# Mutations in a minibinder against an Lrp/AsnC regulator

The target is an Lrp/AsnC family transcriptional regulator from Sphingomonadales.

Target sequence: MQLDRADRKLLRALVANGRATQQELGDAAGLSPSAAARRQKALEDAGILRGYRADVNLRKLGMGATVMVTITLDSQSEEAMGAFEAAVAESPSIIRCHLMSGRNDYLLVVRAASIEDYEIIHRQEIARLPRVARIETAFALREVINRTVPPRLLE

Starting binder sequence: MKYSVRLEEFINGKLHRAQNFSDSEITVEEATEGAFKAFREAKAEYGESAFRLTFADLEDDAAQ

The predicted pose of the binder on its target:
């Protein structure tokens, strides 16, 4: 499905405020409120809008540490990757996992309260992941941006 | 040794210090604990230095 200009404006408004009213969406997209609502529904039905989630300020909840973890497995077989990915899915502190095309197999993002908290997470969750040969850990010093949609897509 | 545990500290983007915690007489768990202790002490003393903590199996010949 290809987005027209009104769809891009409507999506931009929703990305900025998932609780935007039909009136606000209509104003942003140059549409009546009812037309905006129909387009929003169409984007949902097409699977382009997959859902709405709260944007939680983790730093204010004491979870200000972001930890980047790079994993190399002892094997790149389907069995090894499947076991690893299944264990990652059950780890409550991992918020992102990507299979990588470089020299490392996976990139994980972990949220923790502190270095001390991460030490516990490492022992209980990361070090228990199966088939791991190498773990590289780096702590993010500052979160400069955290977007889910590249702005250029919606221009 | 069968494993490697290494802590690297960077100040202003430049490698300042590297420490290895592997030893034939200690387990990977003990080395890991030592590395986290050193990391906590360095951060408390010097603040927001950037760190990289690396764990690797060097050889898998005694792995059960």
């Amino acid at each position: 499905m290809q987005l027209d200009r009104a769809d891009r404006k409507l999506l931009r408004a929703l990305v900025a405020n998932g609780r935007a009213t039909q009136q606000e969406l209509g104003d942003a997209a140059g549409l009546s409120p009812s037309a905006a609502a129909r387009r929003q529904k169409a984007l949902e039905d097409a699977g382009i809008l997959r859902g709405y989630r709260a944007d939680v300020n983790l730093r204010k909840l004491g979870m200000g540490a972001t930890v980047m973890v790079t994993i190399t497995l002892d094997s790149q077989s389907e069995e090894a990757m499947g076991a690893f990915e299944a264990a990652v899915a059950e780890s409550p502190s991992i918020i992102r996992c990507h299979l990588m095309s470089g020299r490392n197999d996976y990139l994980l993002v972990v949220r923790a309260a502190s270095i001390e908290d991460y030490e516990i997470i490492h022992r209980q969750e990361i070090a228990r992941l199966p088939r791991v040969a190498r773990i590289e850990t780096a702590f993010a010093l500052r979160e400069v941006i955290n977007r889910t949609v590249p702005p250029r897509l919606l221009e | 040794m069968k494993y490697s545990v290494r802590l690297e500290e960077f100040i202003n983007g430049k490698l300042h210090r590297a420490q290895n915690f592997s030893d034939s007489e200690i387990t990977v768990e003990e080395a890991t604990e030592g590395a986290f202790k050193a990391f906590r002490e360095a951060k408390a003393e010097y603040g927001e230095s950037a760190f990289r903590l690396t764990f690797a199996d060097l050889e898998d010949d005694a792995a059960q």

All structures and binding effects described here are inferred by computation, not measured.

## The binder's first helix and third strand

How would you characterise the impact of F36R on the bound state?

Result: The bound state is predicted to be destabilised. A charged side chain replaces an aromatic ring in helix 1, but neither version can be placed reliably on the target, so contacts cannot explain the loss. The starting sequence remains the working design.

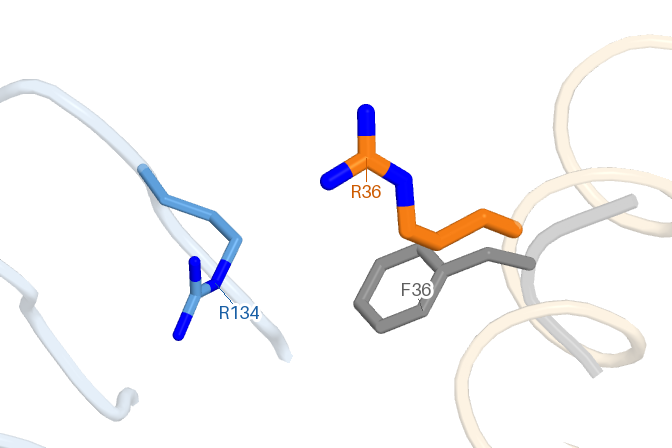
F36R near target Arg134, with the old binder overlaid on the new pose, the old side chain gray, the new one orange and target residues blue. In every panel, a dashed line is a polar contact in that particular model; the text counts only contacts that most of the models share.

Would R52T with F55S disrupt binding to the target?

Result: Yes, predicted binding is weakened. Strand 3 trades two large side chains for small hydroxyl-bearing ones, and the binder's placement stays too uncertain to say why this hurts.

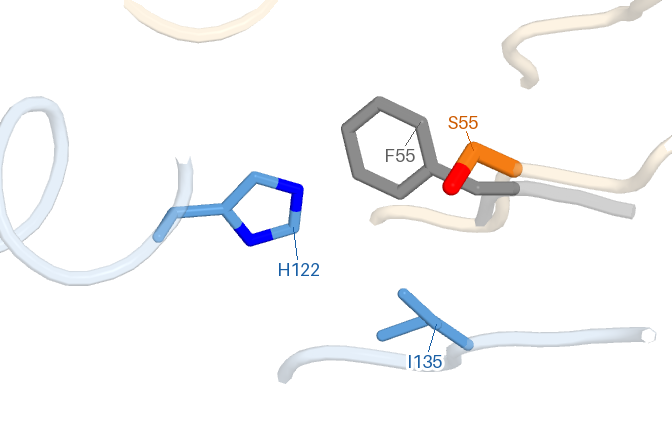
F55S with target His122 and Ile135.

Do E48H and L53M leave binding intact?

Result: Yes, modelled binding is essentially untouched. Neither the loop histidine nor the flexible methionine in strand 3 brings a defined binding mode, and they are not kept.

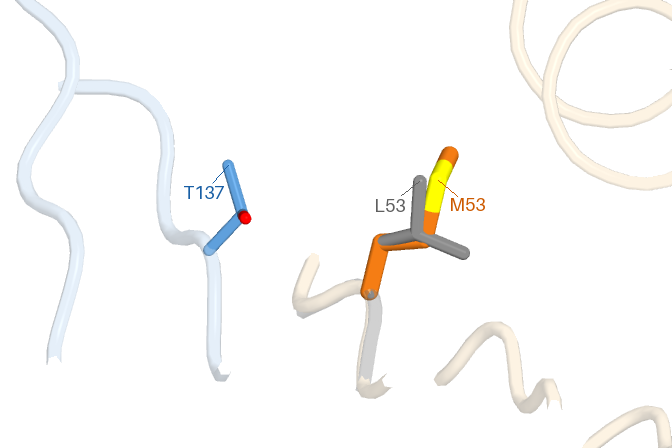
L53M with target Thr137.

What's the verdict on A56L?

Result: Unfavourable, with weaker binding predicted. Leucine adds hydrophobic bulk to strand 3, though there are no dependable contacts to interpret.

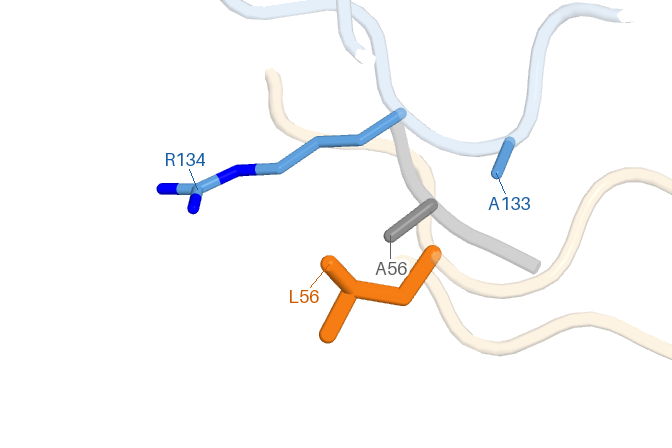
A56L with target Ala133 and Arg134.

Could F36L with F55Y give the binder a tighter hold on the target?

Result: No, a looser hold is expected. One ring becomes aliphatic and the other gains a hydroxyl. The complex is still poorly defined, and either mutation could be responsible.

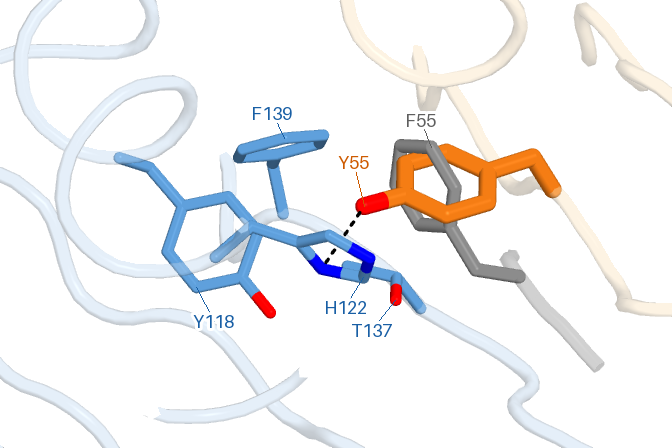
F55Y with target Tyr118, His122, Thr137 and Phe139, the old binder overlaid on the new pose.

## Binder position 39

How would you characterise the impact of F39M on the bound state?

Result: The modelled bound state is stabilised. Previously hard to place, the binder now adopts a clear pose, with its Met39 against target Phe139. A flexible hydrophobic chain may fit here more easily than a rigid ring. F39M enters the working design.

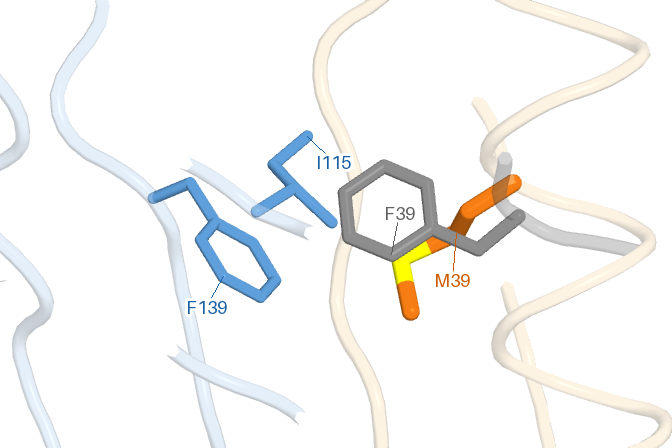
F39M with target Ile115 and Phe139.

Would M39L disrupt binding to the target?

Result: No, predicted binding looks undisturbed. Leucine keeps the contact with target Phe139 and also reaches target Ile115, as does binder Lys43, for no net gain. The site seems to accept either medium-sized hydrophobic side chain. Met39 stays.

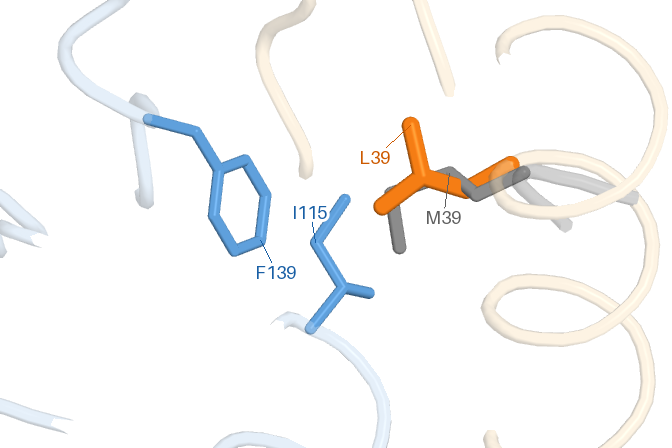
M39L with target Ile115 and Phe139.

## The third strand and both helices

Do R52E and D60K leave binding intact?

Result: Yes, and they are predicted to improve it. Binder Asp60 sits close to target Asp74, another negative charge. Lys60 still lies against target Asp74 and Ala133, probably relieving that repulsion, and binder Asp61 gains a salt bridge to target Arg134. Meanwhile, binder Arg52 rests on target Glu136, whereas Glu52 only grazes target Thr137 and Ala138. Their separate effects are unknown, and both mutations are carried forward.

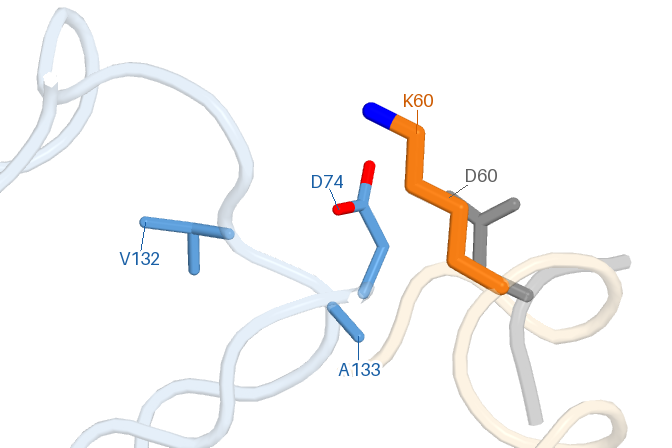
D60K with target Asp74, Val132 and Ala133.

What's the verdict on F36S with E52F?

Result: Strongly unfavourable, with much weaker computed binding. In the working design, Phe36 nestles against target Tyr118, Glu119 and His122, while binder Glu52 hardly engages. The mutant has no reliable pose, plausibly because serine cannot fill the ring's space, although E52F may contribute.

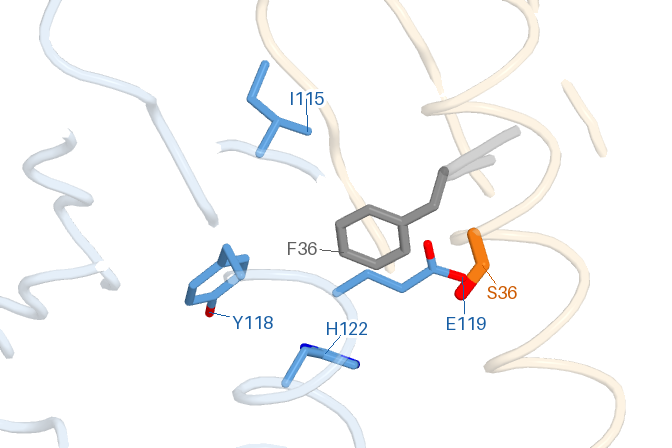
F36S overlaid on the earlier pose, with target Ile115, Tyr118, Glu119 and His122.

Could E33S with F55E give the binder a tighter hold on the target?

Result: Yes, a tighter hold is predicted. Binder Glu55 retains phenylalanine's packing and backbone hydrogen bond with target Ile135, and adds packing and a hydrogen bond with target His122, whose ring can donate to a carboxylate. Binder Thr32 also meets that histidine, while binder Thr54 leaves target Arg134. Binder position 33 only brushes target Glu119 before and after. The contacts point to F55E without isolating it, and both mutations join the working design.

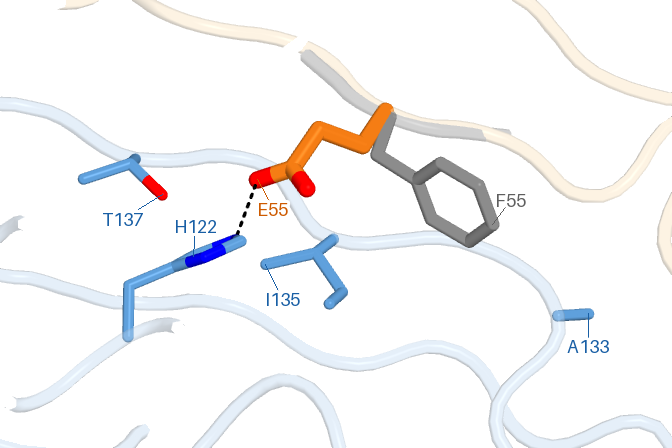
F55E with target His122, Ala133, Ile135 and Thr137.

How would you characterise the impact of L53S with E55D on the bound state?

Result: The bound state is greatly destabilised in the model. Binder Leu53 and Glu55 make backbone hydrogen bonds to target Thr137 and Ile135, pairing strand with strand, but the mutant cannot be placed with confidence. Serine and aspartate are less inclined to form strands and may together undermine that pairing.

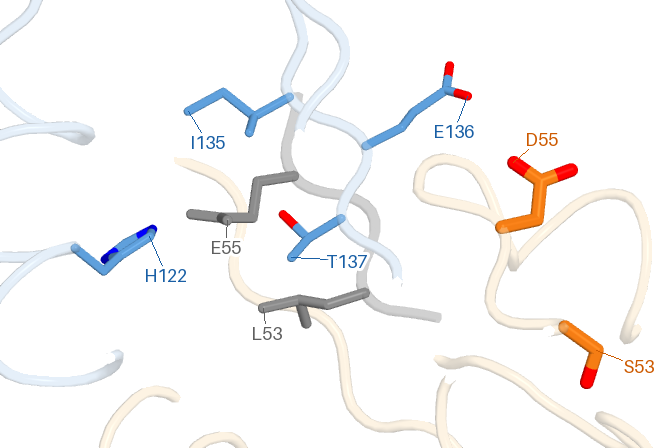
E55D and L53S overlaid on the earlier pose, with target His122, Ile135, Glu136 and Thr137.

Would D57V with Q64H disrupt binding to the target?

Result: Yes, predicted binding is severely disrupted. Binder Asp57 pairs backbone to backbone with target Ala133, and binder Gln64 touches target Thr72 while hydrogen bonding to the backbone of target Leu73. No clear pose survives the mutations. Histidine may fail to reproduce glutamine's bond, but the valine could equally be responsible.

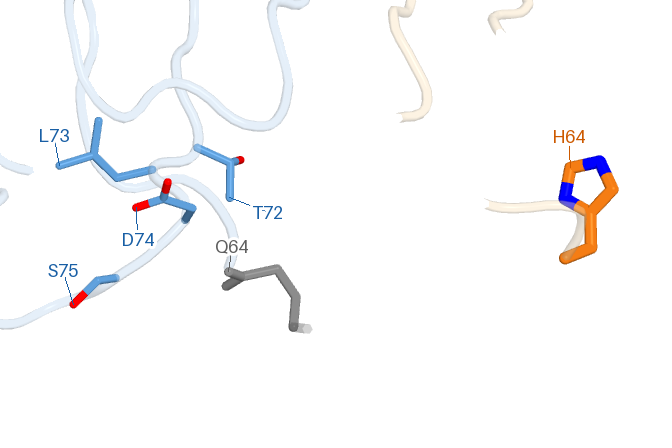
Q64H overlaid on the earlier pose, with target Thr72, Leu73, Asp74 and Ser75.

Do A56D and D61L leave binding intact?

Result: No, they are expected to impair it badly. Binder Ala56 lies at the fringe of target Ala133 and Arg134, and binder Asp61 forms a salt bridge with that arginine. The pose becomes uncertain, perhaps through losing the bridge, crowding a charge against the paired strands, or both.

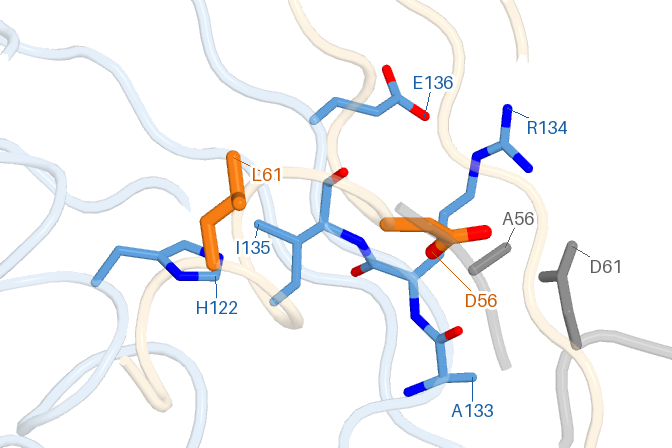
D61L and A56D overlaid on the earlier pose, with target Ala133, Arg134 and Ile135.

What's the verdict on F36D with K60M?

Result: Very unfavourable, with far weaker binding predicted. Binder Phe36 gives way to an acid near target Glu119, and binder position 60 loses its positive charge beside target Asp74. Either change could account for the loss of a defined pose.

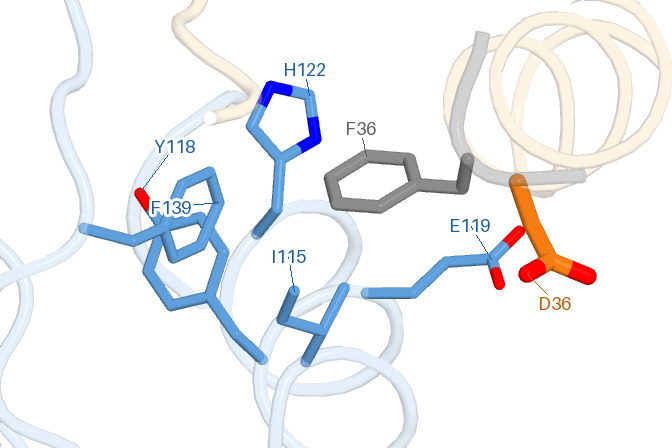
F36D overlaid on the earlier pose, with target Ile115, Tyr118, Glu119 and His122.

Could F36R with E52H give the binder a tighter hold on the target?

Result: No, the computed hold is much looser. Arginine might seem a good partner for target Glu119, yet the binder no longer settles in one place. E52H clouds the attribution, but F36R also hurts the starting sequence alone, suggesting that a charge cannot replace the ring's packing on the target helix.

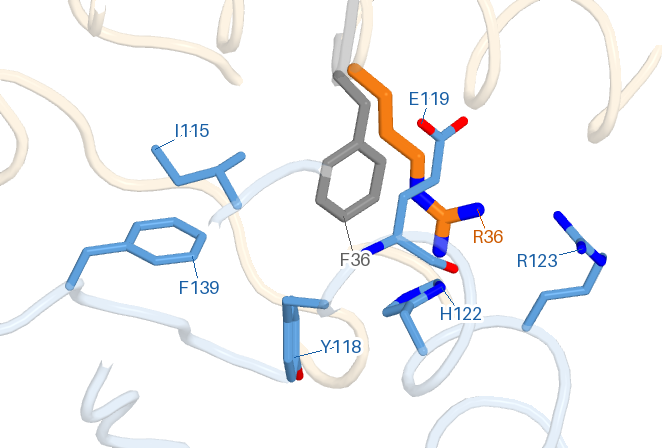
F36R overlaid on the earlier pose, with target Tyr118, Glu119, His122 and Arg123.

## Around target Arg134 and Ile135

How would you characterise the impact of D61L alone on the bound state?

Result: The predicted bound state is sharply destabilised. Leucine cannot form the salt bridge that binder Asp61 makes with target Arg134, and no trustworthy pose remains. The bridge appears important, at least in this working design.

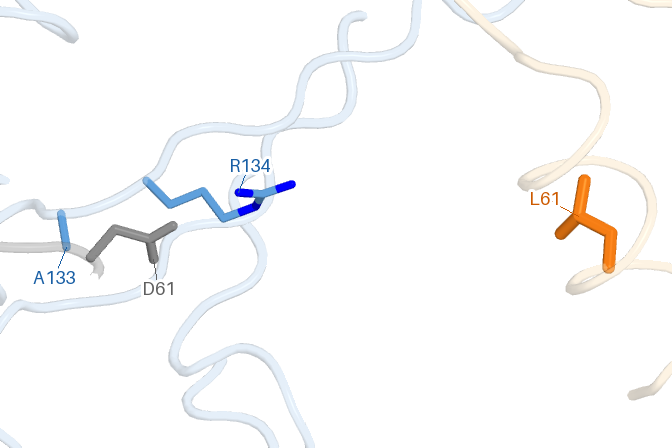
D61L overlaid on the earlier pose, with target Ala133 and Arg134.

Would E55V with D61L disrupt binding to the target?

Result: No, the pair enhances predicted binding. Binder Val55 gives up the contacts with target His122 but keeps the backbone bond to target Ile135. Binder Leu61, without a salt bridge, lies against target Ala133 and Arg134. Binder Thr54 and Ala56 now press on that arginine, and binder Asp57 on that alanine. Binder Thr32, Met39 and Gln64 lose packing on target His122, Ile115 and Thr72, respectively.

Since D61L alone is so damaging, E55V makes the difference here. Valine favours strand geometry and may seat strand 3 so that packing can replace the salt bridge. Both mutations enter the working design.

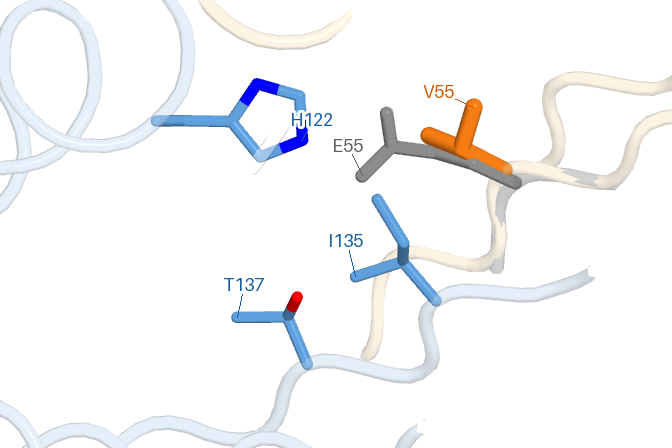
E55V with target His122, Ile135 and Thr137.

Do T54F and V55D leave binding intact?

Result: No, they impair modelled binding. Binder position 54 shifts its packing from target Arg134 to Glu136. Binder Asp55 keeps the backbone bond to target Ile135, adds packing there and hydrogen bonds to target His122, while binder Met39 regains target Ile115. These added contacts do not explain the decline, which may reflect losing two β-branched, strand-favouring residues. Neither mutation is kept.

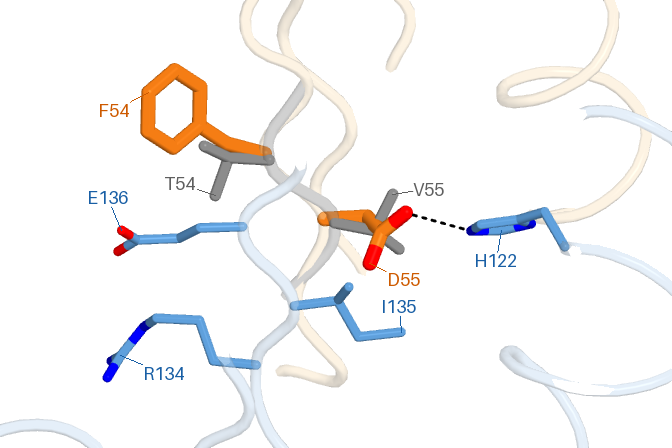
V55D and T54F with target His122, Arg134, Ile135 and Glu136.

## The whole interface

The best design carries E33S, F39M, R52E, F55V, D60K and D61L relative to the start, and is predicted to bind far better, with a well-defined interface.

Final sequence: MKYSVRLEEFINGKLHRAQNFSDSEITVEEATSGAFKAMREAKAEYGESAFELTVADLEKLAAQ

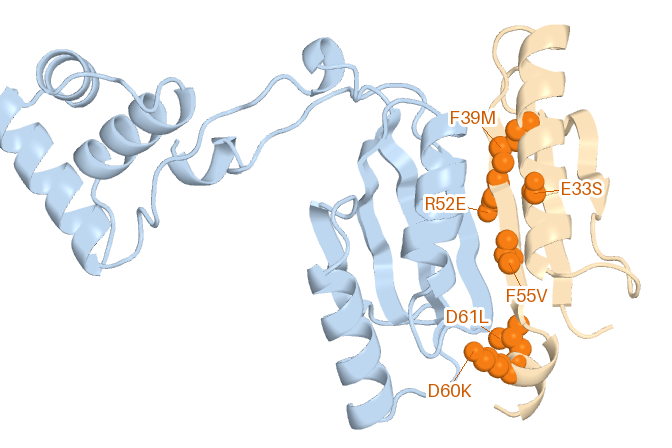
The final complex, with the target pale blue, the binder pale orange and side chains that differ from the start as orange spheres.

The predictions favour a binder that pairs a strand with the target's own, through backbone bonds from binder Leu53, Val55 and Asp57 to target Thr137, Ile135 and Ala133. Alongside it, they favour an aromatic ring at binder position 36 against target Ile115, Tyr118, Glu119 and His122, and methionine or leucine at 39 against target Phe139. Binder Phe51 extends this hydrophobic patch and binder Arg40 forms a salt bridge with target Glu119, though neither is tested by mutation.

Near the binder's C-terminus, the favoured design has Lys60 beside target Asp74, bonding to the backbone of target Val132, and Gln64 bonding to the backbone of target Leu73. Binder positions 55 and 61 are best chosen together: Glu55 works with Asp61, and Val55 with Leu61 does better still.

The predictions disfavour replacing binder Phe36, phenylalanine at 39, and Leu61 combined with Glu55. On the weaker evidence of paired mutations, they also disfavour an acid facing target Asp74 and serine or aspartate at binder positions 53 to 56.